The target was a chromate resistance protein from a Chloroflexota bacterium.

Target sequence: MATKWVTRESVRVDRVSSSWLILSFVDPDATLLYVPTDQVLAVAEQENAIPFDIPGVEMGHHGDECAFDAILRAHGPKDDEALAGVARIVRGADTPNKDLTPESRGLNSMANGFKRMAQAGGYDDRESIRRQWYVYNALYLACGGDAANLKDPM

Starting binder sequence: MTPAEQAARIAELLQDARKYVPEETVNEIIAFGEDPENGLDPDLNIRFLESRVAYHRLQARRRAQ

Folding the sequences together gives this model.
């Protein structure tokens, strides 16, 4: 059965990368919902959806790890070194430890640019994720991933 | 609501949340609401906390089944 997932609107690094992970490696038929912050948990109950990247949920931040880490561990392919590499890059970009990997600070800078692009262009989270999709495809391959596993944007 | 009433309501909601989740989770919820990048003014923070208490209470009932 196709899964449903819900998170906070106005997406940045963790929610963008997690959306990419879900559709590319967890469930290509997933429905992803982006709602106001105070509606995430209500929509999760209404839609029987998995909430992510909001405090106090299983698919959120735990310790120094972000929602991408939790989703990969619970739902992703086991022992995938390339996805583990992407997870580290995202973790650094989405937390104060921007030097965690050489790529993390750069990804954070690009994420800030993409946020400003969406603000200037007035487009929604789905369009923002589509525009960022190839960044995560490229990081996956740079981390040793197989090009055969890549998907087209959402 | 006045700022004092908003603060009292937020404190009440955080106390309710402590019935269902560990202190570490409560601290994460507080930090999330205090981070200006998340854009939660006091009224939105109250609604956010209300949705959380409802969610955690429901999850606790399901586990008690």
């Amino acid at each position: 059965m196709a899964t449903k997932w819900v998170t906070r609107e106005s997406v940045r690094v963790d929610r963008v990368s997690s959306s990419w992970l879900i559709l590319s490696f967890v469930d290509p038929d997933a429905t992803l919902l982006y709602v106001p912050t105070d509606q995430v948990l209500a929509v999760a109950e209404q839609e029987n959806a998995i909430p992510f990247d909001i405090p106090g949920v299983e698919m959120g931040h735990h310790g120094d790890e972000c929602a991408f880490d939790a989703i990969l561990r619970a739902h992703g392919p086991k022992d995938d070194e390339a996805l583990a590499g992407v997870a580290r890059i995202v973790r650094g970009a989405d937390t104060p430890n921007k030097d965690l990997t050489p790529e993390s600070r750069g990804l954070n800078s690009m994420a800030n640019g993409f946020k400003r692009m969406a603000q200037a262009g007035g487009y929604d989270d789905r369009e923002s994720i589509r525009r960022q999709w190839y960044v995560y495809n490229a990081l996956y391959l740079a981390c040793g991933g197989d090009a055969a596993n890549l998907k087209d944007p959402m | 609501m006045t700022p004092a009433e908003q603060a009292a309501r937020i404190a009440e909601l955080l106390q309710d949340a402590r019935k269902y989740v560990p202190e570490e989770t409560v601290n994460e919820i507080i930090a999330f609401g205090e981070d200006p990048e998340n854009g939660l003014d006091p009224d939105l923070n109250i609604r956010f906390l209300e949705s959380r208490v409802a969610y955690h209470r429901l999850q606790a009932r399901r586990r008690a089944q």

All structures and outcomes below were predicted by a model, and none was tested in the lab.

## Mutant 1: position 29

The first mutant put phenylalanine in place of Ile29, a residue on the binder's second helix that only grazed target Pro55. What this produced was tighter predicted binding, and it became the template.

Phe29 rested against Pro55, probably because an aromatic face suits a proline ring. Binder Glu28 also gained a hydrogen bond to the backbone of target Gly56, and binder Glu37 paired with target Arg12, though it came near the like-charged Asp94.

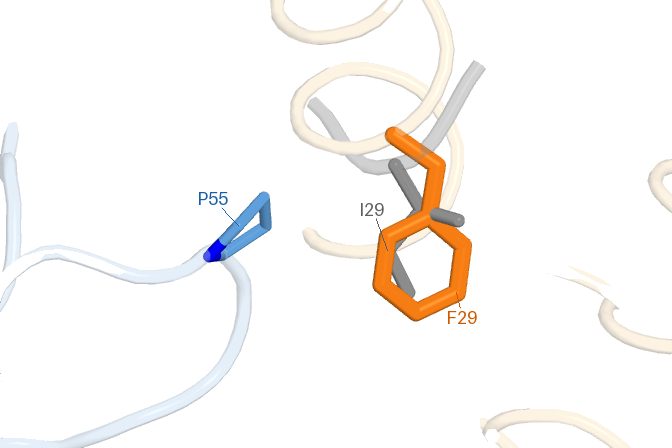
Phenylalanine (orange) in place of Ile29 (gray), with target Pro55 (blue). These views use one predicted model apiece and draw its polar contacts as dashes; the text goes by what most predictions agree on, which may be fewer bonds.

## Mutant 2: positions 28 and 51

Arginine went in place of Glu28 and alanine in place of Ser51, on the third helix. The old residues hydrogen-bonded to the backbones of target Gly56 and Asp38, respectively. Per the model, the pair probably lowered affinity drastically.

No reliable binding geometry emerged, and this mutant alone could not show which substitution was responsible.

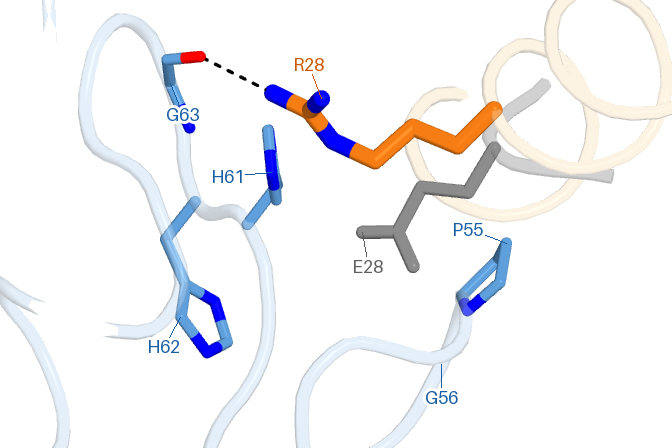
Arginine in place of Glu28, near target Pro55, Gly56, His61 and His62.

## Mutant 3: position 28

Arginine in place of Glu28, the partner of target Gly56, was then tried alone. With it, the binder was predicted to bind far less avidly.

Again the model could not place the binder with confidence, so the arginine was enough to explain the previous result. A long, positive side chain apparently did not suit this stretch of target loop.

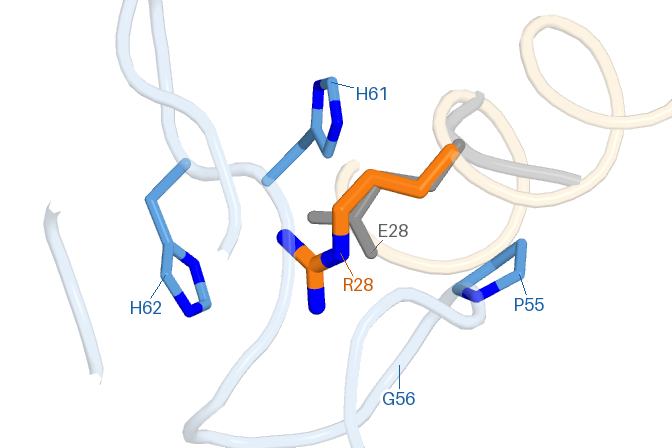
Arginine in place of Glu28, laid onto the template's pose near target Gly56, His61 and His62.

## Mutant 4: position 40

Valine went in place of Leu40, a binder loop residue with no consistent target contact. This likely made a looser binder than the template, according to the model.

Val40 made no lasting contact either, so the interface did not explain the drop. An effect on the loop's shape was one possibility.

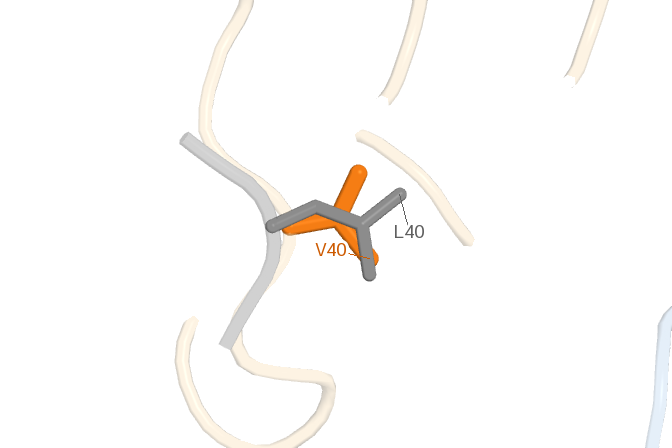
Valine in place of Leu40, with no target residue close enough to draw.

## Mutant 5: position 29

This mutant had leucine in place of Phe29, which lay against target Pro55. The leucine variant was one to drop, with weaker predicted binding.

Leu29 still packed against Pro55, while binder Leu44 slid from target Thr37 to Asp38. With both isoleucine and leucine trailing phenylalanine, the proline seemed to prefer a flat ring to a branched chain.

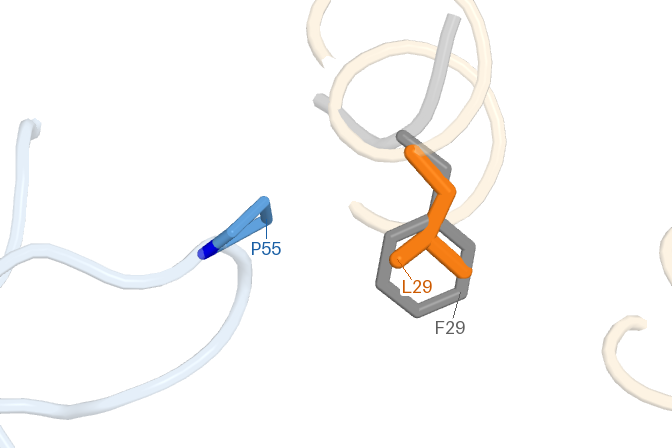
Leucine in place of Phe29, beside target Pro55.

## Mutant 6: position 28

Glutamine went in place of Glu28, which hydrogen-bonded to the backbone of target Gly56. Here's what that did in the model: it lowered affinity.

Gln28 kept that bond and added one to target His61. Since glutamine is nearly glutamate's shape but neutral, the negative charge probably mattered more than the hydrogen bonding.

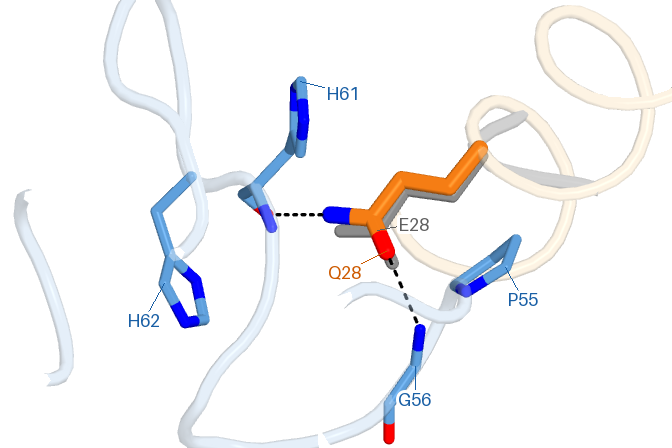
Glutamine in place of Glu28, near target Gly56, His61 and His62.

## Mutant 7: position 52

Tyrosine went in place of Arg52, a third-helix residue that leaned on target Leu41 and hydrogen-bonded to the backbone of Pro55. The result was weaker predicted binding.

Tyr52 packed against Leu41 and Gly56 of the target but gave up the hydrogen bond. A bulky, rigid ring may have fitted poorly so close to the target's loop.

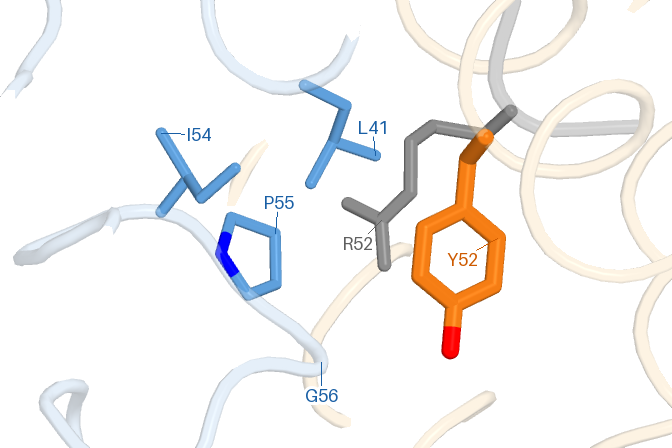
Tyrosine in place of Arg52, near target Leu41, Pro55 and Gly56.

## Mutant 8: position 48

This mutant carried glutamine in place of Phe48, whose ring on the third helix covered target Thr37, Ile54 and Pro55. Per the model, it probably reduced affinity.

Gln48 lay against target Asp38 instead, and binder Glu28 lost its bond to Gly56. A polar amide was presumably a poor cover for that largely nonpolar patch.

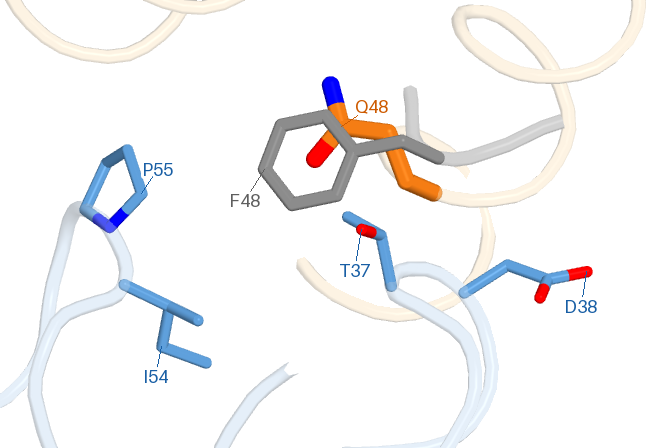
Glutamine in place of Phe48, with target Thr37, Asp38, Ile54 and Pro55.

## Mutant 9: positions 32 and 47

Tryptophan went in place of Phe32 and lysine in place of Arg47. From the second helix, Phe32 touched target Arg8, Thr37 and Pro55; from the third, Arg47 formed a salt bridge with Asp38. With both substitutions, the binder was expected to bind much less avidly.

The model found no dependable arrangement. Tryptophan may have been too large, or lysine a poorer partner for the aspartate, but neither was tested alone.

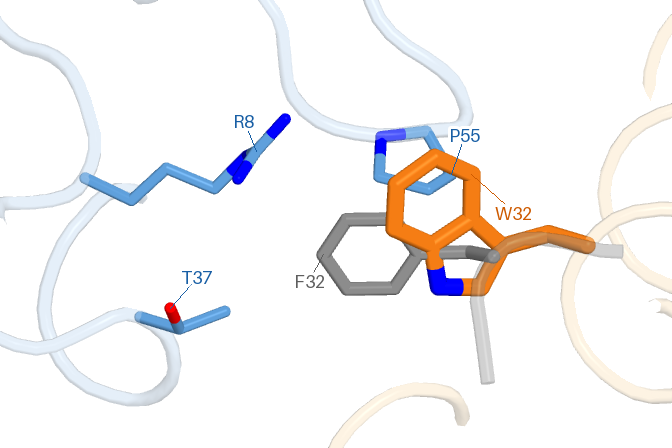
Tryptophan in place of Phe32, near target Arg8, Thr37 and Pro55.

## Mutant 10: position 55

Arginine went in place of Tyr55, which packed against target Leu41 from the third helix. This likely made the binder neither tighter nor looser in the model, and the template kept its tyrosine.

Arg55 retained the Leu41 contact and formed a salt bridge with target Glu45, while binder Arg62 lost its own bridge to that residue. One ion pair seems simply to have replaced another.

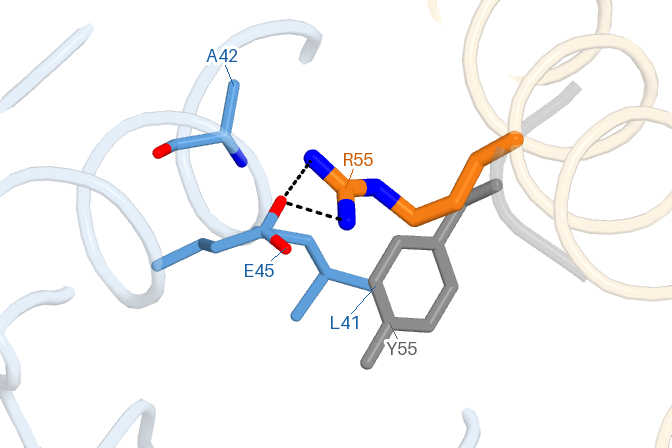
Arginine in place of Tyr55, with target Leu41, Ala42 and Glu45.

## Mutant 11: positions 32 and 55

Isoleucine went in place of Phe32, which touched target Arg8, Thr37 and Pro55, and serine in place of Tyr55, which touched Leu41. This variant was a clear discard, predicted to bind far worse.

No trustworthy complex was obtained. Shrinking two aromatic residues plausibly removed too much packing, though their shares could not be separated.

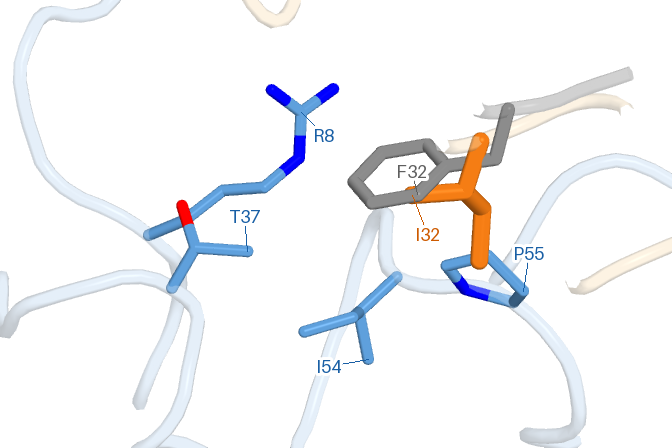
Isoleucine in place of Phe32, laid onto the template's pose near target Arg8, Thr37, Ile54 and Pro55.

## Mutant 12: position 48

Tryptophan went in place of Phe48, the ring over target Thr37, Ile54 and Pro55. Here's what the substitution did: it lowered predicted affinity.

Trp48 kept Thr37 and Pro55 but traded Ile54 for Asp38, and binder Glu28 again lost its bond to Gly56. Both glutamine and tryptophan missed Ile54, suggesting that the site needed phenylalanine's size as well as its nonpolar character.

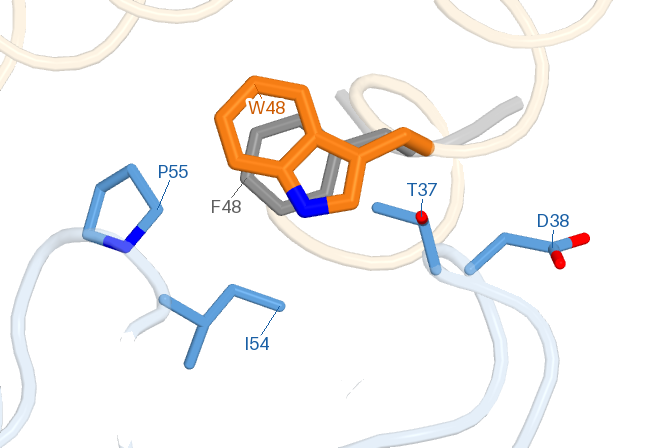
Tryptophan in place of Phe48, with target Thr37, Asp38, Ile54 and Pro55.

## Mutant 13: positions 39 and 52

Glutamate went in place of Gly39, a loop residue with no regular target contact, and alanine in place of Arg52, which engaged target Leu41 and the Pro55 backbone. What the pair produced was much tighter predicted binding, and both were carried forward in the new template.

Glu39 formed a salt bridge with target Lys115, while Ala52 only brushed Leu41. Binder Glu28 gained a hydrogen bond to target His62 and Phe29 extended onto Gly56, although binder Asn38 and Ser51 lost their hydrogen bonds to target Arg8 and Asp38. The new ion pair may have helped, and so may the room left by alanine, but neither was isolated.

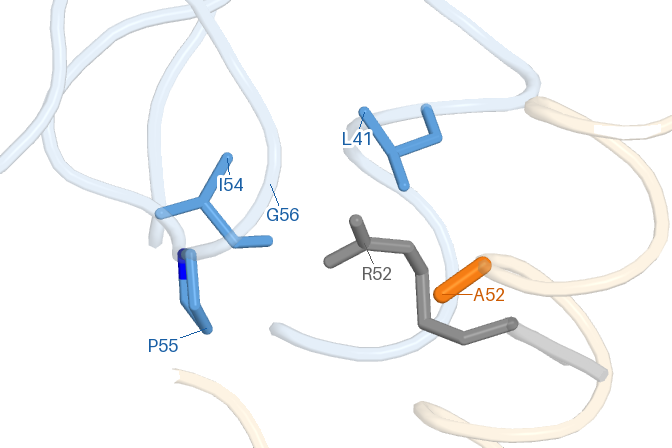
Alanine in place of Arg52, near target Leu41, Ile54, Pro55 and Gly56.

## Mutant 14: positions 29 and 62

Proline went in place of Phe29, which now covered target Pro55 and Gly56, and aspartate in place of Arg62, the third-helix partner of target Glu45. Per the model, these probably cut affinity severely.

The binder shifted, and neither new residue held a contact. Binder Asp35 picked up target Lys115, but Glu28 lost both hydrogen bonds and Glu37 lost target Arg12. Either substitution could have done the damage, since proline disrupts helices and aspartate would repel Glu45.

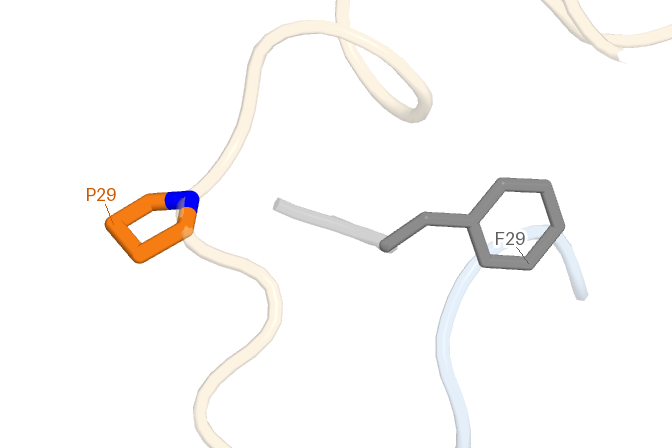
Proline in place of Phe29, with the old binder laid onto the new pose and no target residue close enough to draw.

## Mutant 15: position 28

Aspartate went in place of Glu28, which hydrogen-bonded to target His62 and the Gly56 backbone. With it, the modelled binder may well have bound just as before, and the template was unchanged.

Asp28 made neither bond and only skimmed target Pro55 and His61, while binder Asn38 regained its bond to target Arg8. Alongside the glutamine and arginine results, this again pointed to charge as the useful feature.

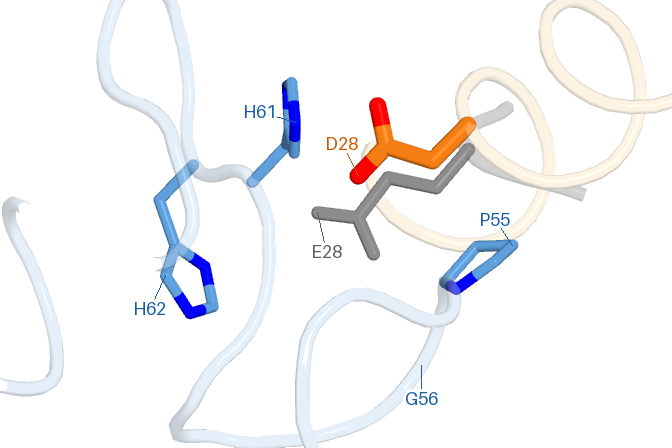
Aspartate in place of Glu28, near target Pro55, Gly56, His61 and His62.

## Mutant 16: positions 28 and 44

Proline went in place of Glu28, the partner of target Gly56 and His62, and glutamine in place of Leu44, which packed against Thr37 and Asp38 from the third helix. Together they likely made a looser binder, by the model's estimate.

Pro28 scarcely reached target Pro55, and Gln44 only grazed the leucine's former partners. Losing the charge, the nonpolar packing or both could account for the decline.

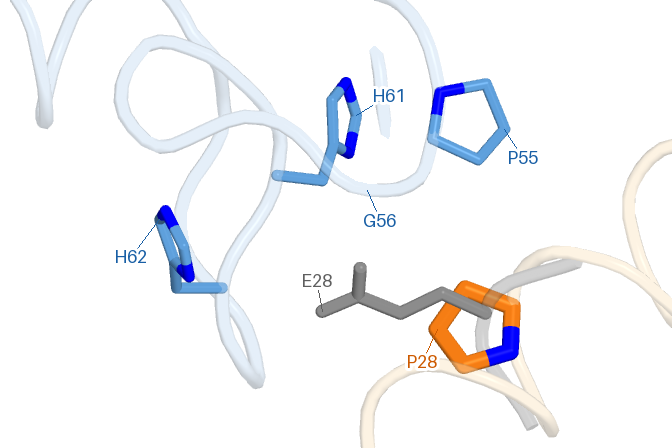
Proline in place of Glu28, near target Pro55, Gly56, His61 and His62.

## Mutant 17: position 62

Lysine went in place of Arg62, which formed a salt bridge with target Glu45. The lysine variant brought no predicted gain or loss, so the arginine stayed.

Lys62 made the same bridge, suggesting that either long, positive side chain would serve.

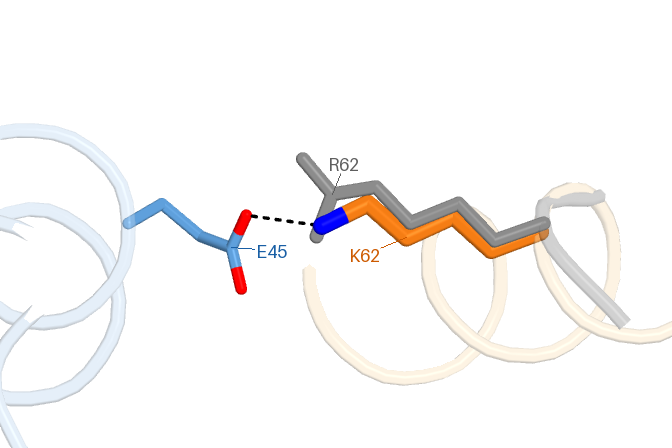
Lysine in place of Arg62, with target Glu45.

## Mutant 18: positions 51 and 55

Arginine went in place of Ser51, by now only lightly touching target Asp38 and Leu41, and methionine in place of Tyr55, which packed against Leu41 and Glu45. Here's what the pair did: it reduced computed affinity.

Both new side chains lay against Leu41, but binder residues 55, 58 and 59 all lost contact with target Glu45, and Glu28 lost its bond to Gly56. Crowding around Leu41 may have nudged the helix away, though neither substitution could be singled out.

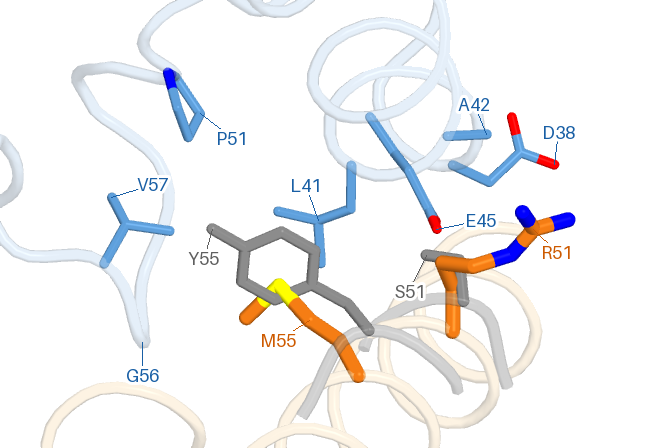
Arginine in place of Ser51 and methionine in place of Tyr55, near target Asp38, Leu41 and Glu45.

## What the target wanted

The best design was mutant 13, predicted to bind far better than the starting binder through a confidently modelled interface. It carried phenylalanine in place of Ile29, glutamate in place of Gly39 and alanine in place of Arg52.

Final binder sequence: MTPAEQAARIAELLQDARKYVPEETVNEFIAFGEDPENELDPDLNIRFLESAVAYHRLQARRRAQ

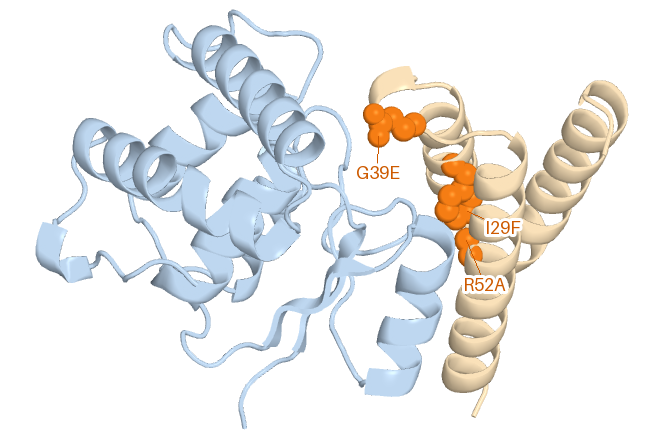
The final complex, with the target pale blue, the binder pale orange and the side chains that differ from the start as orange spheres.

The predictions favored a cluster of phenylalanines, at binder positions 29, 32 and 48, around target Pro55 and nearby Thr37, Ile54 and Gly56. Phenylalanine beat the alternatives at 29 and 48, while the evidence at 32 came only from double mutants.

Around that core, they favored complementary charges. The best design had glutamates at 37 and 39 facing target Arg12 and Lys115, and Arg47 facing target Asp38. Position 28, near the target's histidines, did best with either acidic residue, and position 62 took arginine or lysine opposite target Glu45. Binder position 55 accepted tyrosine or arginine against target Leu41, with support along the same helix from Leu44, His56, Leu58 and Gln59. Alanine at 52 was favored in combination with Glu39.

The predictions argued against a neutral or, especially, positive residue at 28, branched chains at 29, polar or oversized ones at 48, tyrosine at 52 and valine at 40.